# Swapping side chains on a nanobody against exodeoxyribonuclease 7

The target is the bacterial exodeoxyribonuclease 7 small subunit: MKKNPVDIESMTYEQAYAELEQVVAALEGDQSALEESLALFERGQALARRCALLLDQAELRVRQLRVELGTLETGEED

The starting binder is a 119-residue nanobody: EVQLVESGGGVVQPGGSLRLSCAASGSISGALLMAWYRQAPGKQRELVALITSRGSSNSADSVKGRFTISRVNAKDTVYLQMNSLRPEDTALYYCYMMFADGPGPSDYWGQGTLVTVSS

The two are predicted to dock like this:
Amino acid sequence: MKKNPVDIESMTYEQAYAELEQVVAALEGDQSALEESLALFERGQALARRCALLLDQAELRVRQLRVELGTLETGEED
Amino acid sequence: EVQLVESGGGVVQPGGSLRLSCAASGSISGALLMAWYRQAPGKQRELVALITSRGSSNSADSVKGRFTISRVNAKDTVYLQMNSLRPEDTALYYCYMMFADGPGPSDYWGQGTLVTVSS
């Protein structure tokens, strides 16, 4: 059963990481229903991937900025 | 980056047992979540069992009482003990691990090990 109370695709890194910590804590607690444990696990995977995506996007933006600044500093193509 | 290598798959008769191993290239003491999945031909991949870093575990109803997930941090390895195997357990079995260490959360998949249960 997969029902996301908050759209993961709209989360910031901090929001996704905070919820990931909550999901892991819930999985380490006593679960009365197997289906809820599986759903929590799947949500944790999605949250981890969201965090990874946002970190990759930030790294790409830094690399692009370095290229742009390098171009401006030289004033010519490299 | 962590690499996961599964082993222990093979051909076994119904009622038999196998133990799958998933060796990680790095320490698993910092892993948040570890799991086994399986995918039978023509079917969607499904979660079989999970275990947390603190040892809490659970398994799918279809394998509960027959499959047990465990981990040995000193060997950086996660296991799946499969007992009372049935033909419907035939699948490619994948190891999964999620880490929170390093720059941020990341997850990794193994390449899979084939289990065939046939008479």

The site is largely helical, with a hydrophobic face that includes target L20, V24, L27, L38 and F41. Binder L33, Y37, L47, L50 and Y96 gather around target F41. Among the binder's recognition loops, CDR2 meets the acidic target E28, while CDR3 reaches target Y17 and A48.

All structures and changes in binding here come from computation, not measurement. Numbering runs sequentially along each chain, with no antibody scheme, and residues belong to the binder unless marked as the target's.

## Design 1: R54→L

R54, in CDR2, rests against target E28. Would a leucine variant bind better or worse than the starting binder?

Prediction: Worse, so the start remains the running best.

The variant cannot be placed reliably on the target. A greasy, branched side chain may be a poor neighbour for a carboxylate.

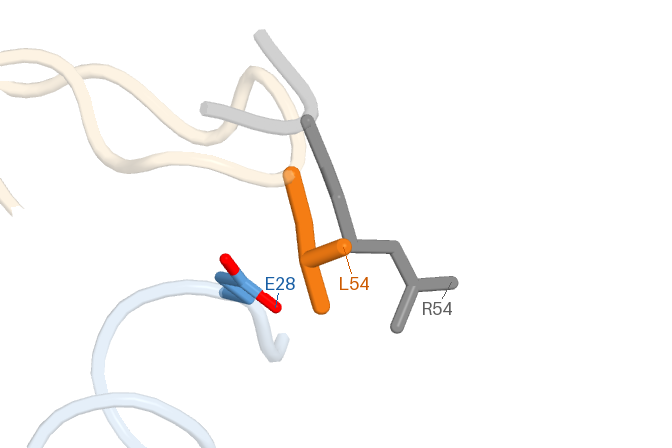
R54→L near target E28, with the variant overlaid on the earlier pose, the old side chain gray, the new one orange and the target blue. These views use one predicted model apiece and draw its polar contacts as dashes; the discussion ignores those that don't recur across predictions.

## Design 2: R54→Y and G104→N

R54 meets target E28, while G104 in CDR3 grazes target Y13 and L55. Would these swaps hurt how the binder sticks?

Prediction: Yes, badly. Neither is kept.

No dependable binding position emerges. The aromatic ring may fit poorly, or CDR3 may need its flexible glycine.

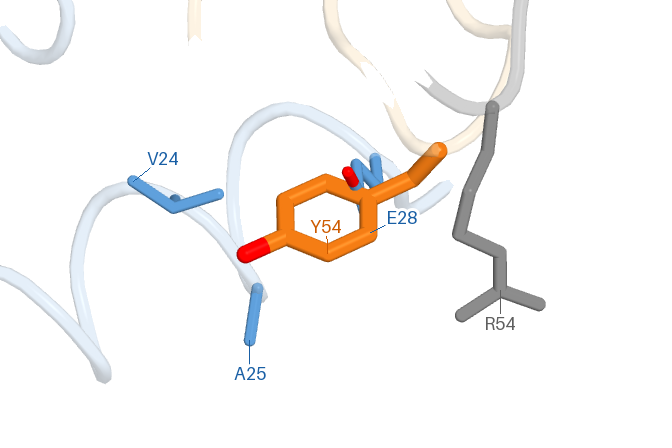
R54→Y, overlaid on the earlier pose, with target V24, A25 and E28.

## Design 3: L33→I and S106→R

L33 in CDR1 contacts target V24, L27 and F41, while S106 in CDR3 has no consistent partner. What do these swaps do to binding?

Prediction: Binding becomes stronger, and both enter the running best.

I33 retains the contact with target F41. R106 lies against target A52 and forms a salt bridge with target D56. That charge pair is a plausible source of the gain, though this design cannot separate the swaps.

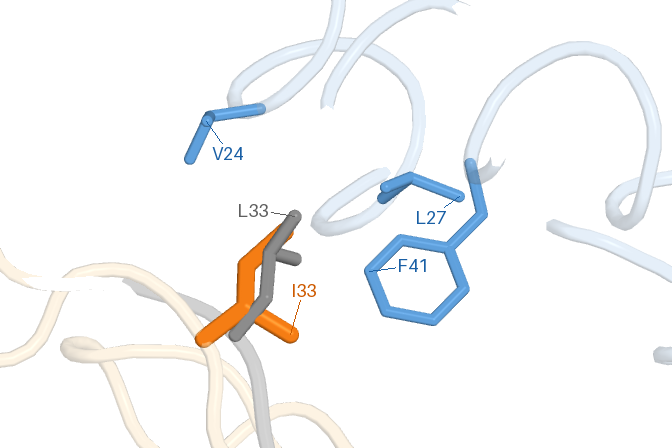
L33→I with target V24, L27 and F41.

## Design 4: T52→L and G104→S

T52 in CDR2 sits against target L27 and E28, and G104 skims target Y13 and L55. Do these swaps weaken the interaction?

Prediction: Yes, greatly. Both are dropped.

The new contacts are uncertain. Both swaps add bulk, so crowding at either position is possible.

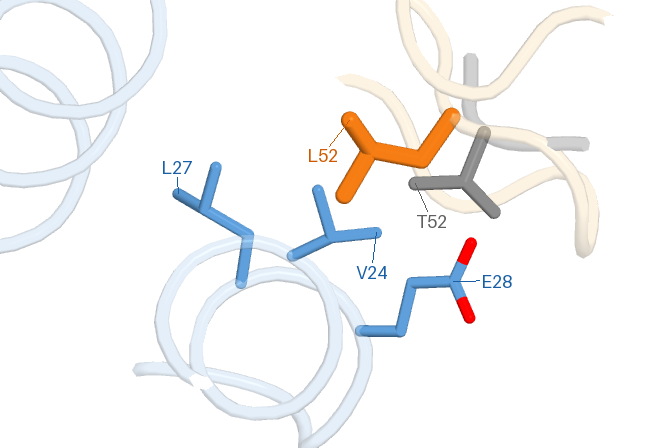
T52→L with target V24, L27 and E28.

## Design 5: Y96→M

Y96 in CDR3 presses against target F41 and Q45. In a phrase, what does methionine mean for binding?

Prediction: Steep decline. Y96 stays.

The model finds no convincing arrangement. Tyrosine offers a rigid ring and a polar tip, a combination that probably suits these aromatic and amide neighbours and that methionine lacks.

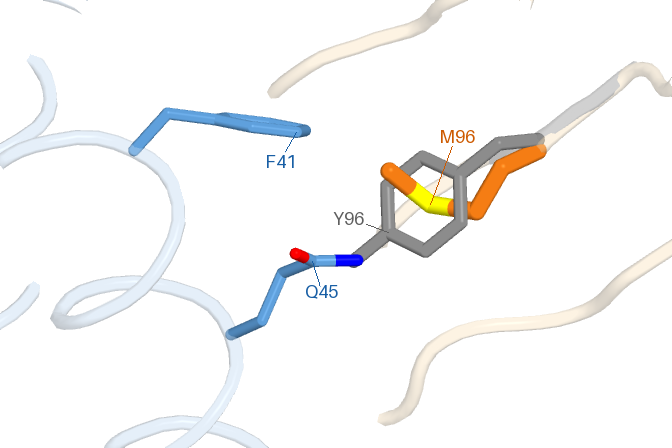
Y96→M with target F41 and Q45.

## Design 6: S59→R

S59 in CDR2 only brushes target L34. Does arginine improve binding, or is it a liability?

Prediction: Neither; it is about neutral and is not kept.

R59 makes the same faint contact. Elsewhere, D61 now meets target L34 and M98 meets target L20, without evident benefit. Position 59 seems too peripheral for a longer side chain to help.

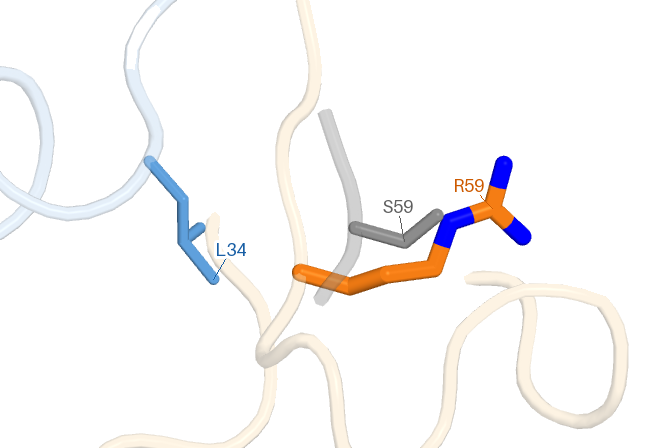
S59→R beside target L34.

## Design 7: S59→A and G104→V

S59 lightly touches target L34, as G104 does target Y13 and L55. Would this variant bind better or worse than the running best?

Prediction: Far worse. Neither swap carries forward.

Its placement is unresolved. Since position 59 tolerates arginine, suspicion falls on valine, whose branching could restrict the CDR3 backbone, but neither swap is tested alone.

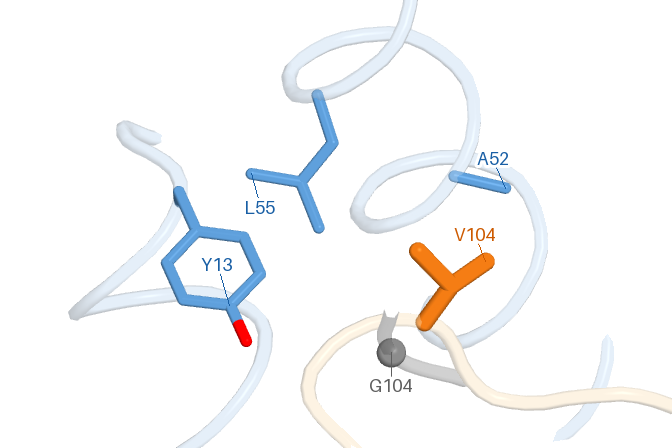
G104→V with target Y13, A52 and L55.

## Design 8: I33→F and D107→W

I33 leans on target F41, and D107 in CDR3 forms a salt bridge with target R49. Would two aromatic replacements hurt the binder's hold?

Prediction: Yes, severely. The running best stands.

There is no trustworthy complex to inspect. Tryptophan cannot supply the negative charge, and phenylalanine may overfill its space; either could account for the loss.

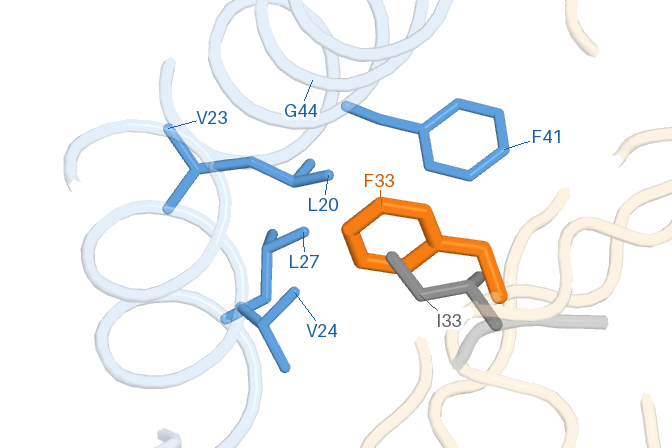
I33→F among target L20, V23, V24, L27, F41 and G44.

## Design 9: I33→F and G104→I

I33 contacts target F41, while G104 just reaches target Y13 and L55. What consequence does this pair of swaps have?

Prediction: Binding becomes much weaker, and both are discarded.

Again the binder has no reliable position. Excess bulk is a reasonable guess, although the phenylalanine's share remains unknown because it comes with a second swap here too.

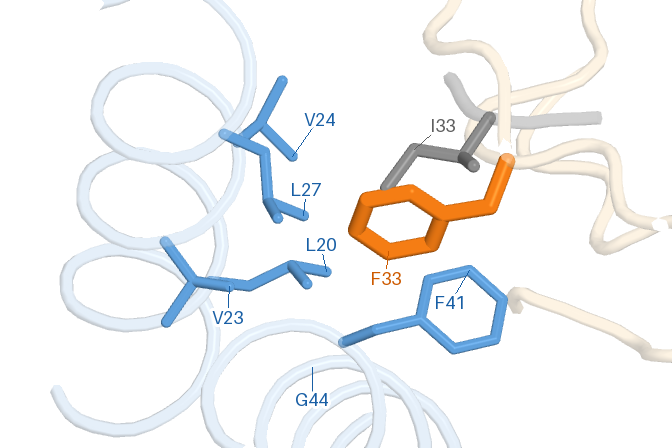
I33→F with target L20, V23, V24, L27, F41 and G44.

## Design 10: D107→E

D107 pairs its charge with target R49. Does lengthening it to glutamate weaken the interaction?

Prediction: No, the interaction tightens. E107 joins the running best.

E107 keeps the salt bridge and also lies against target R49, while Y96 gains a hydrogen bond to target Q45. The extra methylene probably lets the acid settle along the arginine while preserving the charge pair.

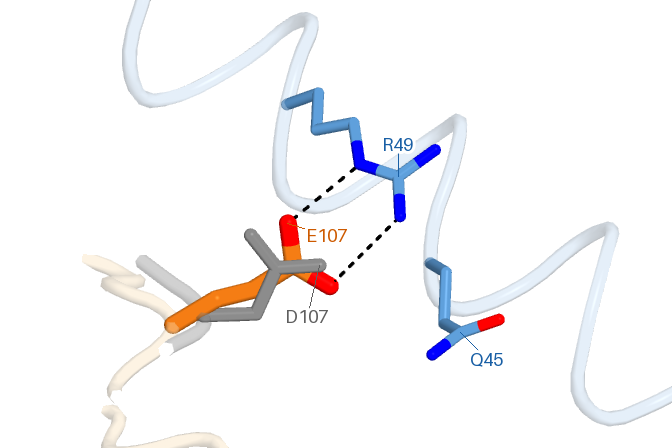
D107→E with target Q45 and R49.

## Design 11: R54→G

In the running best, R54 touches target E28 and forms a salt bridge with it. In a word or two, what effect does glycine have on binding?

Prediction: Essentially none. R54 is retained.

G54 hydrogen-bonds to target E28 through its backbone, and R106 loses contact with target A52. The positive charge at 54 appears dispensable, so leucine's earlier penalty more likely reflects its own poor fit.

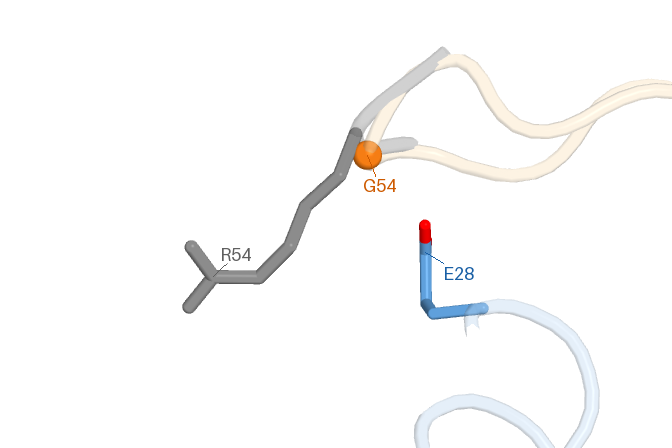
R54→G beside target E28.

## Design 12: Y96→F

Y96 contacts target F41 and Q45 and hydrogen-bonds to the latter. Is removing its hydroxyl an improvement or a liability?

Prediction: A serious liability. Tyrosine stays.

F96 still touches both target residues but cannot make the hydrogen bond. With the methionine result, this suggests that hydrophobic contact alone is insufficient. The bond appears in only some models containing Y96, however, so it may not be the whole explanation.

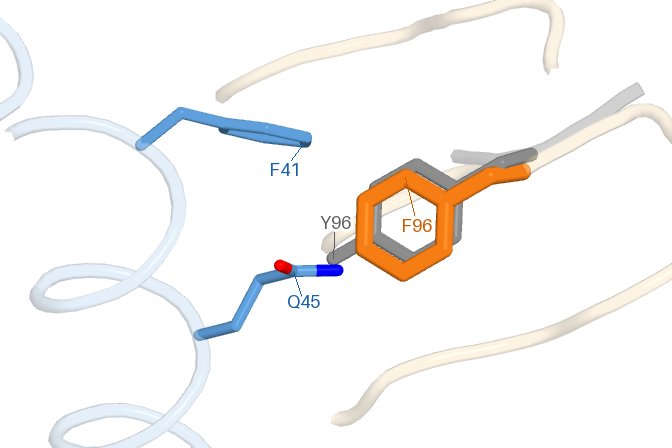
Y96→F with target F41 and Q45.

## Design 13: P103→K

P103 in CDR3 has only glancing contact with target Y13 and L55. Would the lysine variant bind better or worse than the running best?

Prediction: About the same, so proline remains.

K103 grazes only target L55 and finds no charged partner. The loop apparently does not depend on proline's rigidity here.

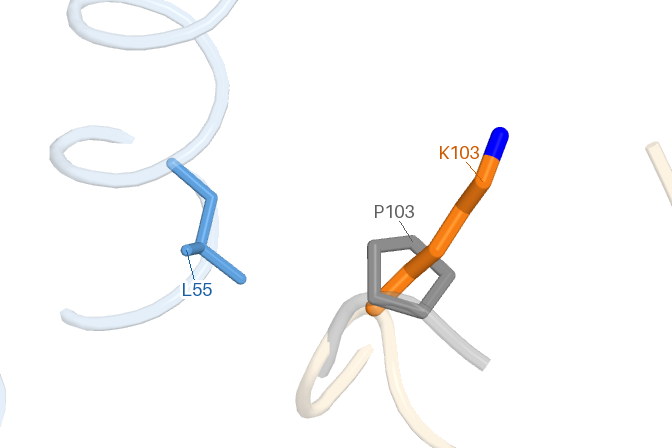
P103→K beside target L55.

## Design 14: I33→L and R106→S

I33 now touches target V24 and F41, while R106 meets target A52 and pairs with target D56. Would restoring both starting residues hurt binding?

Prediction: Yes, it should hurt. I33 and R106 stay.

L33 adds target L27 to its contacts, but S106 has no lasting partner. Elsewhere, A35 gains contact with target F41 and D61 with target L34, while Y96 loses its hydrogen bond to target Q45 and P105 leaves target Y13. The added packing seems not to repay the lost polar interactions.

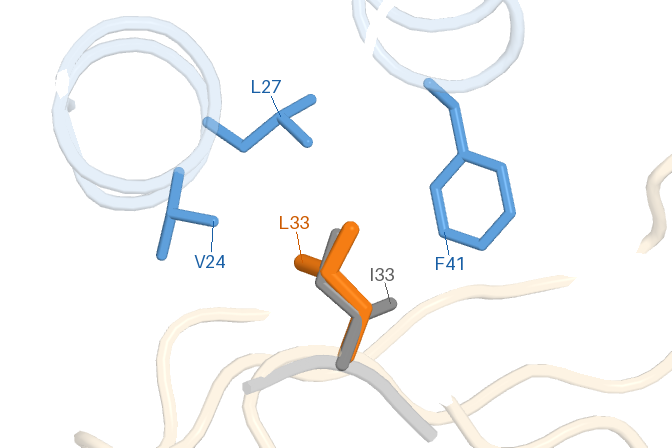
I33→L with target V24, L27 and F41.

## Design 15: S56→L and Y96→Q

S56 in CDR2 nestles against target E28 and hydrogen-bonds to its backbone. Y96 lies on target F41 and Q45, hydrogen-bonding to the glutamine. Do these swaps weaken the interaction?

Prediction: Yes, sharply. Neither is adopted.

The modelled complex is too uncertain to read. Leucine lacks serine's hydroxyl and glutamine lacks tyrosine's ring, so both could contribute.

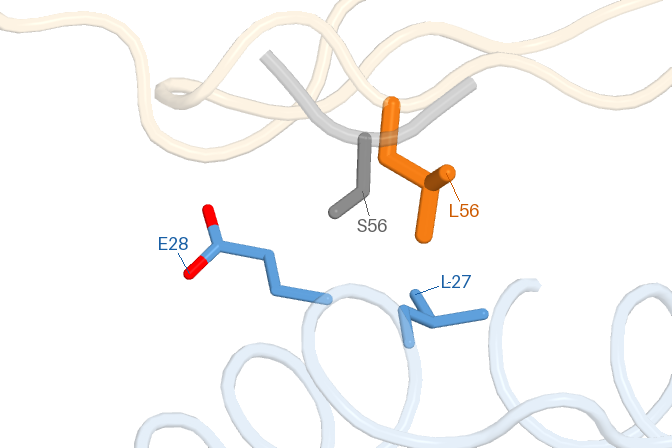
S56→L with target L27 and E28.

## Design 16: I33→V and P105→W

I33 contacts target V24 and F41. P105 in CDR3 tucks among target Y13, Y17, L20, A48 and C51. In brief, what follows for binding from these swaps?

Prediction: A large decline. The running best is unchanged.

No clear binding position survives. Tryptophan is probably too large for proline's niche, though shortening I33 may also cost contact.

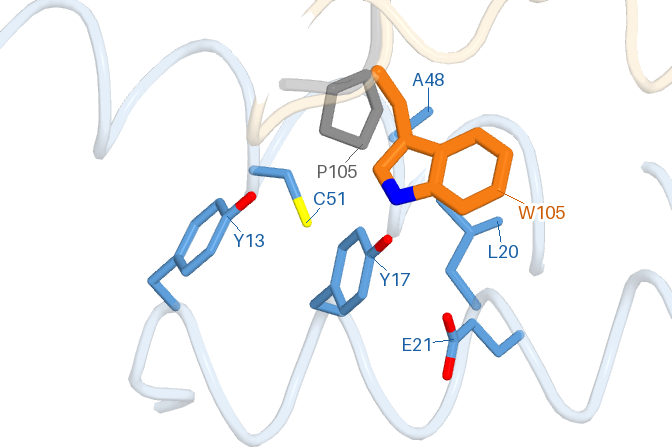
P105→W among target Y13, Y17, L20, E21, A48 and C51.

## Design 17: R106→S

R106 rests on target A52 and makes a salt bridge with target D56. Does serine alone improve binding, or is it a liability?

Prediction: It is a liability, and arginine stays.

S106 holds neither contact. Binder D61 also moves away from the like-charged target E35, but any relief is apparently insufficient. This single swap isolates the value of R106, most likely through its salt bridge.

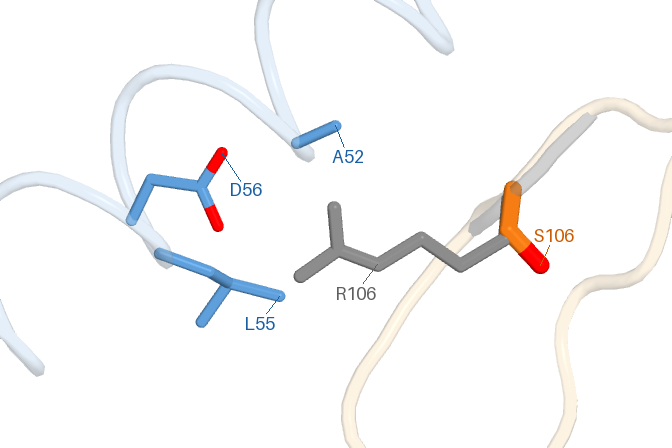
R106→S with target A52, L55 and D56.

## Design 18: F99→L and A100→K

In CDR3, F99 makes no consistent target contact, and A100 just brushes target Y17. Are these swaps a help or a hindrance to binding?

Prediction: A help. Both enter the running best.

L99 still has no regular partner, whereas K100 lies along target Y17 and hydrogen-bonds to it. Contacts of L32 with target V24 and P105 with target Y13 are lost. Lysine's long stem and amino tip plausibly suit tyrosine's ring and hydroxyl, but an indirect contribution from L99 remains possible.

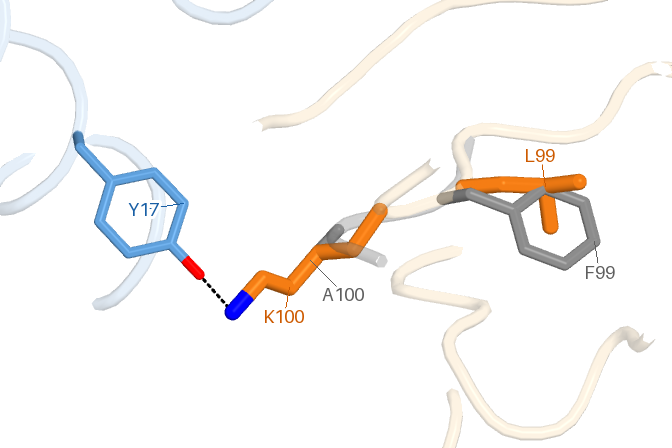
A100→K and F99→L with target Y17.

## What the target wants from a binder

Design 18 is the overall best, carrying L33→I, F99→L, A100→K, S106→R and D107→E: EVQLVESGGGVVQPGGSLRLSCAASGSISGALIMAWYRQAPGKQRELVALITSRGSSNSADSVKGRFTISRVNAKDTVYLQMNSLRPEDTALYYCYMMLKDGPGPREYWGQGTLVTVSS

It is predicted to bind far better than the start, with moderate confidence in the modelled interface.

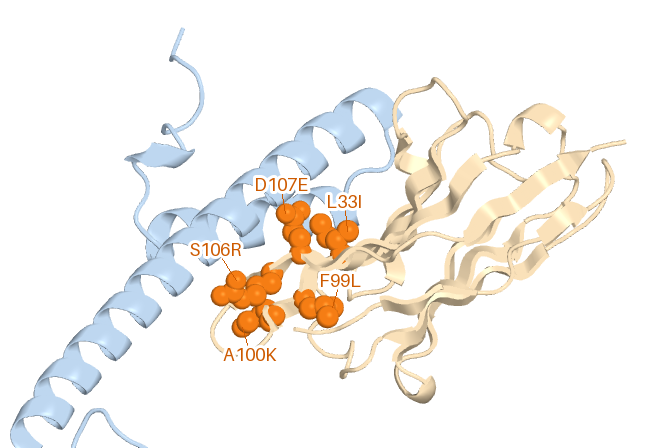
The whole final complex, with the target pale blue, the binder pale orange and side chains that differ from the start as orange spheres.

The predictions favor a hydrophobic centre with well-matched polar partners around it. I33, Y37, L47, L50 and Y96 surround target F41, and position 96 does best as tyrosine, hydroxyl included. M98 and the compact P105 cover target L20 and A48, while the small hydroxyl residues T52 and S56 hydrogen-bond to target E28.

Along CDR3, they favor long, charged side chains: arginine at 106 for target D56, glutamate at 107 for target R49, and lysine at 100 for target Y17, the last tested only alongside L99. Glycine at 54, arginine at 59 and lysine at 103 make little predicted difference.

They argue against leucine at 54, serine at 106, and methionine or phenylalanine at 96. Replacing G104, or adding bulk at 33, 52, 56 or 105, also looks risky, as does tryptophan at 107, though these warnings rest entirely on paired swaps.